# Changing a minibinder against a DUF695 domain-containing protein

The target was a DUF695 domain-containing protein from Bacteroidota.

Target sequence: MEELYVNREIRETLIDLAVENKTITFSRLNTGSDTGYNFQIPSDRDEFYEDLEAISLSEVKNGRPPLSSLVVYKGGSSSKPILEGFYDMCEELYDLSPETTKPNSKFLKSLQLKCHEYWKITDNFREFGPKNR

Starting binder: DDDDDERANRAMYQRITSRIAPLLERLARRREARRRSGSSSSSSSSRRARRDQEIRRHLFALVFLLWLVNQEDDPEKKARGLAIIASRLEALQ

Predicted complex (target, then binder):
């Protein structure tokens, strides 16, 4: 199979949150999207993360901002460590200070802001957002 | 010229996204194979699962960076960023 599966329920939930200037935790998104995943089972958590990655890849492939940036851990921002190489690339590409690229930095919040800005534009929502109304 | 540079950057962007998709599918297939075989509790199976998790985190970060590099207005800087991302993606294979 050449095409990635994109979970429509999760994607539409994230778009609605983008319009409302909101973020969501992983567990609340899983429950609210009725996925059936049990996060006590490690393979279910991994599958959920892969579903999120597929959604963001699909958005990015089409020139839209990555929706998974809206999904955070408890505390309102991503606090999980990102691989060391990620921060080195950010510093090299964008001449950013180490403080800017650290977890809980302005970097993740700027991605979230791009999602909020993109989906509040009526034409973007109409063309690429939920269709089932 | 500048139009040729932008066309090359768009092509590279699409090539990178197309290379990420099969990697995500391969990770999903390996997860499913581990689930079916019931060997998830062995130490070698656990090491493979942790390695796959590390690859997913790298791909997650590369997708974010790919979008940010694509927002760069300077075609030369964009091309350099795309080349860095492609090189890091190759290292994951």

All structures and binding outcomes here were computed, and none was checked by experiment.

## Step 1: R35H and W67D

R35H with W67D appeared to impair predicted binding severely. In the starting binder, R35 on helix 1 formed salt bridges with target D44 and E47, while W67 on helix 2 lay against target V60, R64, P65, P66, L111 and K114. The variant could not be placed reliably, but a small, charged aspartate was probably a poor substitute for that broad ring.

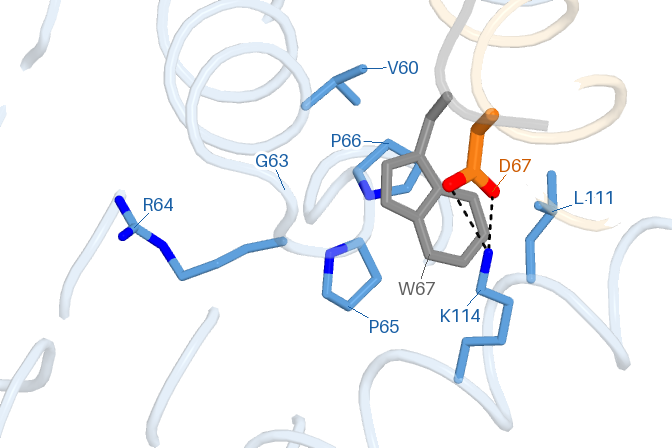
W67D, with the old side chain gray, the new one orange, and target residues including V60, P66 and L111 blue. Each close-up shows one of several predicted models, with close polar atoms joined by dashes; the description keeps to bonds found in a majority of the models.

## Step 2: A21W and V63Y

In the A21W/V63Y variant, predicted binding was far weaker than in the baseline. On helix 1, W21 kept target L4 and added M1 and K61. On helix 2, Y63 kept target L57 and V60 but traded S56 for K61, and binder Y13 lost its hydrogen bond to the target V60 backbone. The extra bulk may have prevented close seating.

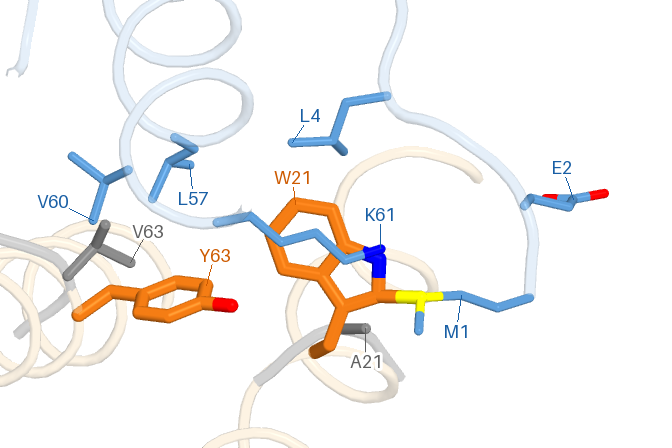
V63Y and A21W near target L4, L57, V60 and K61, with the old binder overlaid on the new pose.

## Step 3: R56M and F64Y

R56M with F64Y came out far weaker than the baseline in the prediction. On helix 2, R56 had formed salt bridges with target D46 and E50, whereas neutral M56 touched target E53 and L57. Y64 exchanged target S69 for F86, and the binder shifted. Lost charge pairing was a plausible cause.

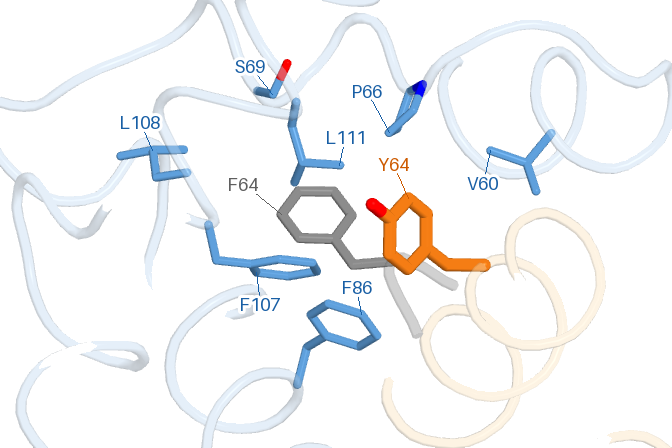
F64Y beside target P66, S69, F86 and L111.

## Step 4: R31L and F64L

The R31L/F64L mutant was classed as sharply reducing predicted affinity. On helix 1, R31 had paired with target E47 and E50, but leucine only grazed E50. L64 kept target P66 and swapped S69 and L111 for V60 and F86 as the binder moved. Either the missing charge or the missing ring could have been responsible.

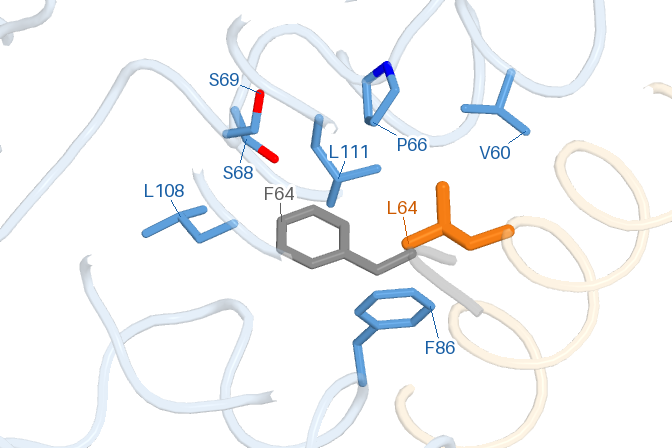
F64L among target V60, P66, F86 and L111.

## Step 5: R35M and R56Y

All told, the R35M/R56Y variant was predicted to bind much more weakly. It removed arginines that had paired with target D44, D46, E47 and E50. No dependable bound structure emerged, though the result suggested that this acidic patch needed positive partners.

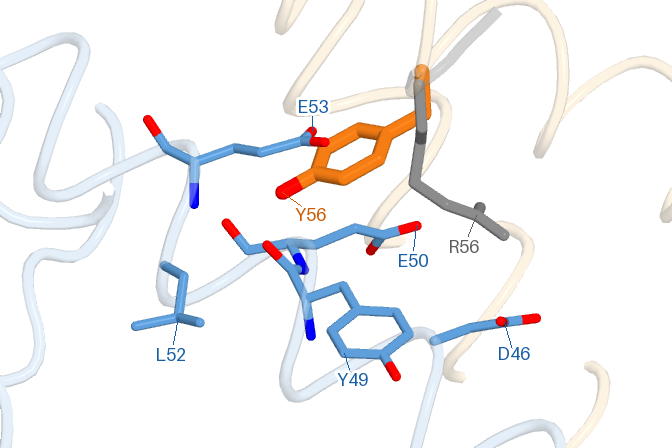
R56Y near target D46, Y49 and E50, with the variant overlaid on the earlier pose.

## Step 6: F60M and L65F

F60M with L65F appeared to improve predicted binding, and the pair entered the baseline. Both sat on helix 2. M60 kept target E53 and exchanged S68 for I82, while F65 retained target F86 and M89 and also reached C90 and L93. The larger ring probably covered this hydrophobic patch better, and flexible methionine may have fitted more easily, but neither was tested alone.

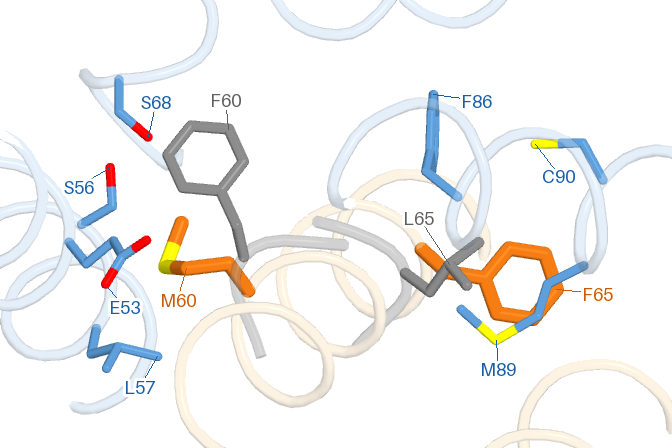
L65F and F60M with target E53, S68, F86, M89 and C90.

## Step 7: M60F and R88M

With M60F and R88M, the modelled interaction was far weaker than in the baseline. The restored F60 left target I82 for S68. On helix 3, M88 touched target F86 and M89 but lacked arginine's salt bridge to target E92. Either loss could have contributed.

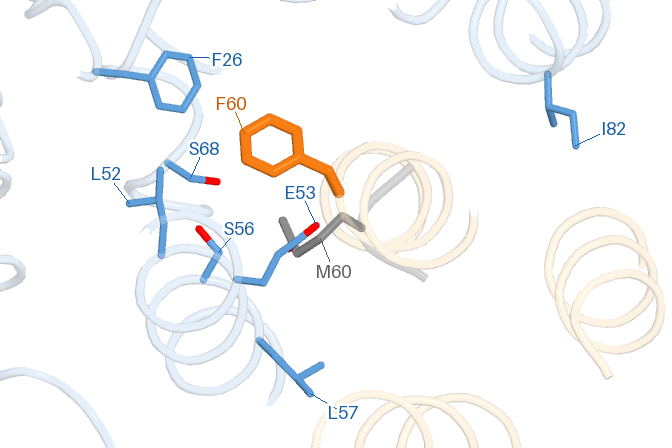
M60F near target E53, S68 and I82.

## Step 8: M60F and F64W

Against the baseline, M60F with F64W was predicted to be about equivalent, and it was not kept. This time F60 held on to target I82. W64 preserved phenylalanine's contacts, added target I82 and L108, and hydrogen-bonded to target E53 and S68. Tryptophan seemed to fit, although its extra contacts brought the pair no net gain.

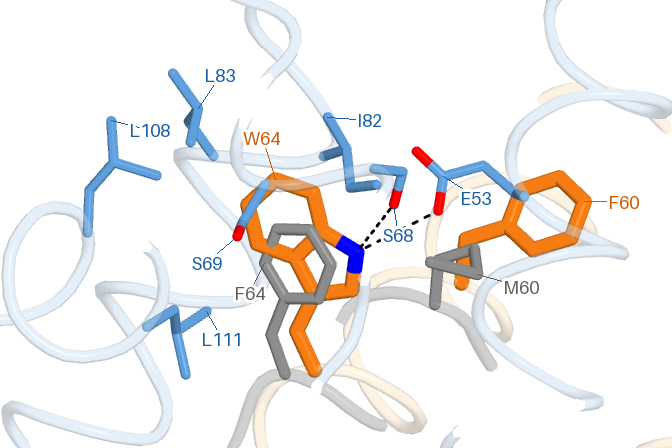
F64W and M60F among target E53, S68, I82 and L108.

## Step 9: K77V and R80E

The K77V/R80E mutant was rated roughly neutral for predicted affinity, leaving the baseline unchanged. On helix 3, K77 had rested on target L93 and Y94, while R80 had bonded to the backbone of target E92 and L93 and paired with D95. Neither replacement made lasting contact, so those interactions looked dispensable, or were offset by gains such as binder F65 reaching target Y94.

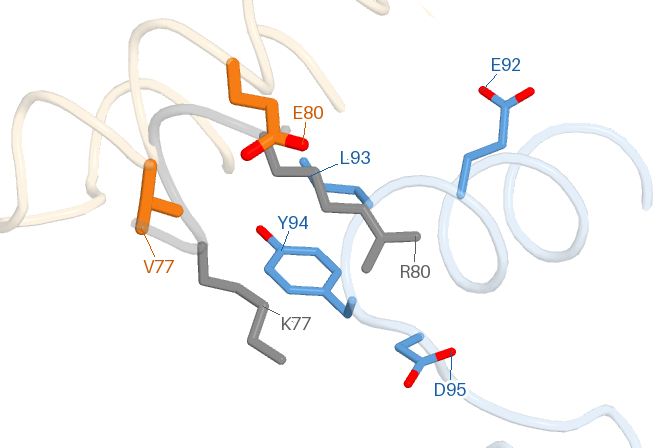
R80E and K77V beside target E92, L93, Y94 and D95.

## Step 10: P22A and A61G

Overall, the P22A/A61G variant was predicted to bind more strongly, and it became the baseline. Binder position 22 had no persistent contact either way, and A61 had sat against target G85 and F86, whereas G61 only brushed I82, F86 and M89. These contacts did not explain the gain. Removing proline may have steadied helix 1, or glycine may have let helix 2 settle closer.

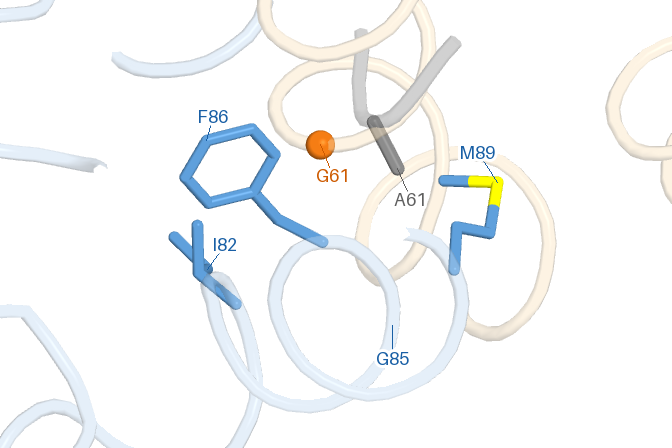
A61G facing target I82, G85, F86 and M89.

## Step 11: I20M and L68V

I20M with L68V appeared to strengthen modelled binding, and both were carried forward. On helix 1, M20 touched target L57 just as isoleucine had. On helix 2, V68 kept target F86 but gave up Y94 and F107. The benefit was perhaps indirect, since binder R31 gained contact with target S43 and D46.

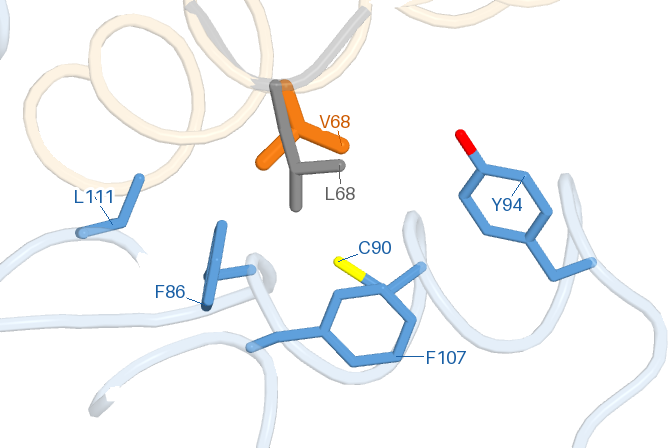
L68V near target F86, Y94 and F107.

## Step 12: W67I and I84F

In the W67I/I84F variant, computed binding was weaker than in the baseline. Of tryptophan's broad footprint, I67 retained only target V60 and P66. On helix 3, F84 kept target L93 but traded M89 and E92 for L96, and the binder shifted. As in step 1, losing the large ring was a likely cost.

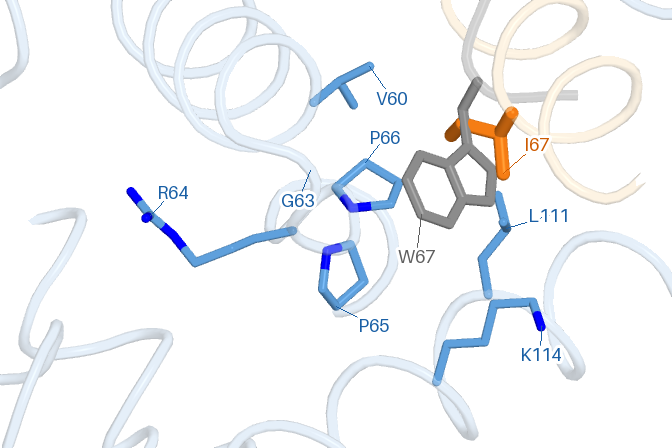
W67I against target V60, R64, P66, L111 and K114.

## Step 13: L24V and R88T

Compared with the baseline, L24V with R88T was predicted to be weaker. On helix 1, L24 had lain against target E50, E53 and A54, while valine touched target L4 instead. T88 lost the salt bridge to target E92 and scarcely reached M89. Both replacements may have been too short.

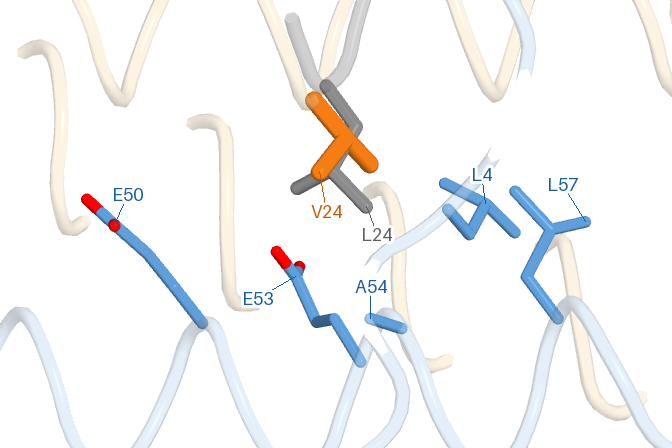
L24V near target L4, E50, E53 and A54.

## Step 14: R31S and F65Y

The prediction classed R31S with F65Y as affinity-reducing. S31 lost the salt bridges to target E47 and E50, echoing step 4. Y65 kept target C90 and L93 but left F86 and M89 for T100, possibly because its hydroxyl suited the hydrophobic patch poorly.

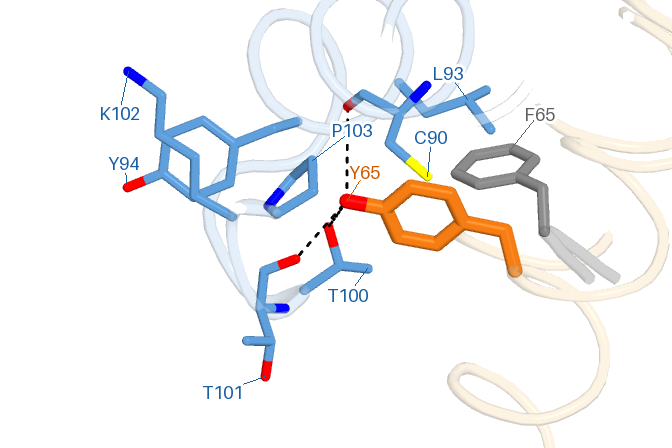
F65Y beside target C90, L93, Y94 and T100.

## Step 15: F64V and L66E

All told, the F64V/L66E variant was expected to bind far more weakly. The smaller V64 lost target S68 and S69. Nearby on helix 2, L66 had covered target V60, whereas glutamate found no stable partner. Reduced nonpolar packing at the centre of the interface was the likely explanation.

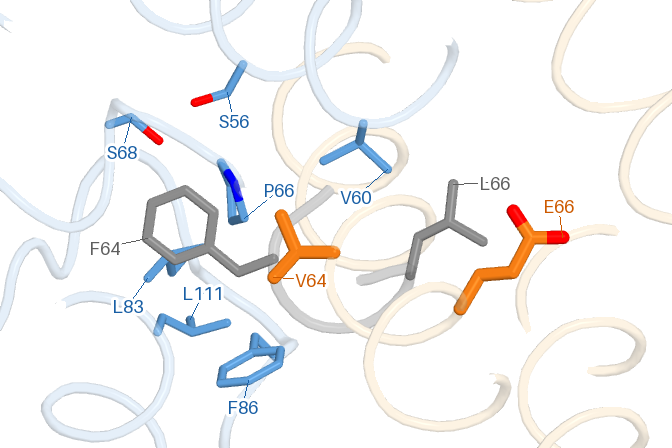
F64V and L66E with target V60, P66, S68 and F86.

## Step 16: E25S and F64W

E25S with F64W appeared to leave predicted binding about the same, so the baseline stood. On helix 1, S25 hydrogen-bonded to target E2, where glutamate had made no regular contact. W64 again reached target I82 and L108 and bonded to S68, but lost L83. Binder R57 and H58 also let go of target E84, perhaps cancelling the gains.

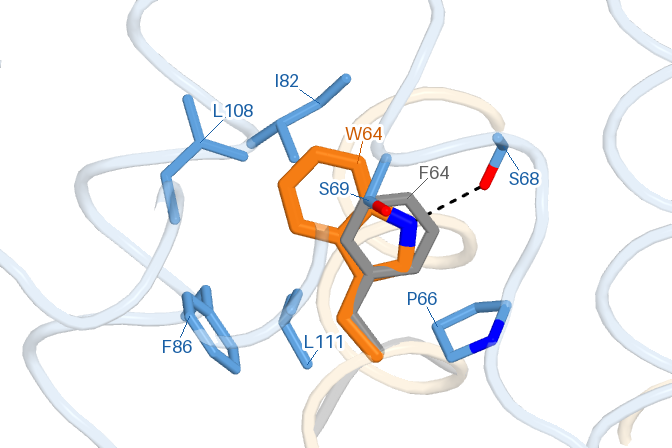
F64W among target P66, S68, I82, L108 and L111.

## The resulting design and what the target wanted

The best design came from step 11 and carried I20M, P22A, F60M, A61G, L65F and L68V. It was predicted to bind far better than the starting binder, with a confidently modelled interface.

Final binder: DDDDDERANRAMYQRITSRMAALLERLARRREARRRSGSSSSSSSSRRARRDQEIRRHLMGLVFFLWVVNQEDDPEKKARGLAIIASRLEALQ

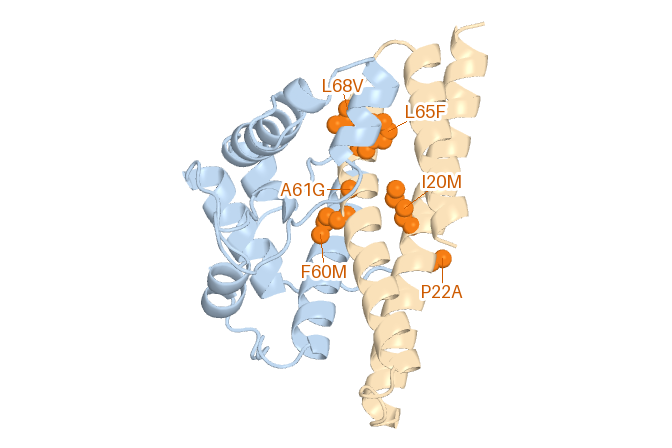
The final complex, with the target pale blue, the binder pale orange and the changed side chains as orange spheres.

Because changes came in pairs, preferences at single positions remained inferences. The predictions favored a hydrophobic face on binder helix 2: aromatic F64 and W67 around target P66 and L111, F65 on target F86, M89, C90 and L93, and aliphatic V63 and L66 against target V60. Flexible M60, tiny G61 and compact V68 completed that binder face, and tryptophan seemed tolerated at 64.

Around this core, they favored binder R31 and R56 opposite target D46, E47 and E50, and binder R88 beside target E92. On helix 1, the preferred combination was M20, A22 and L24.

The changes to avoid, by these predictions, were removing those arginines, shrinking binder L24, F64 or W67, placing acids at 66 or 67, putting tyrosine at 64 or 65, and crowding 21 and 63 with large rings.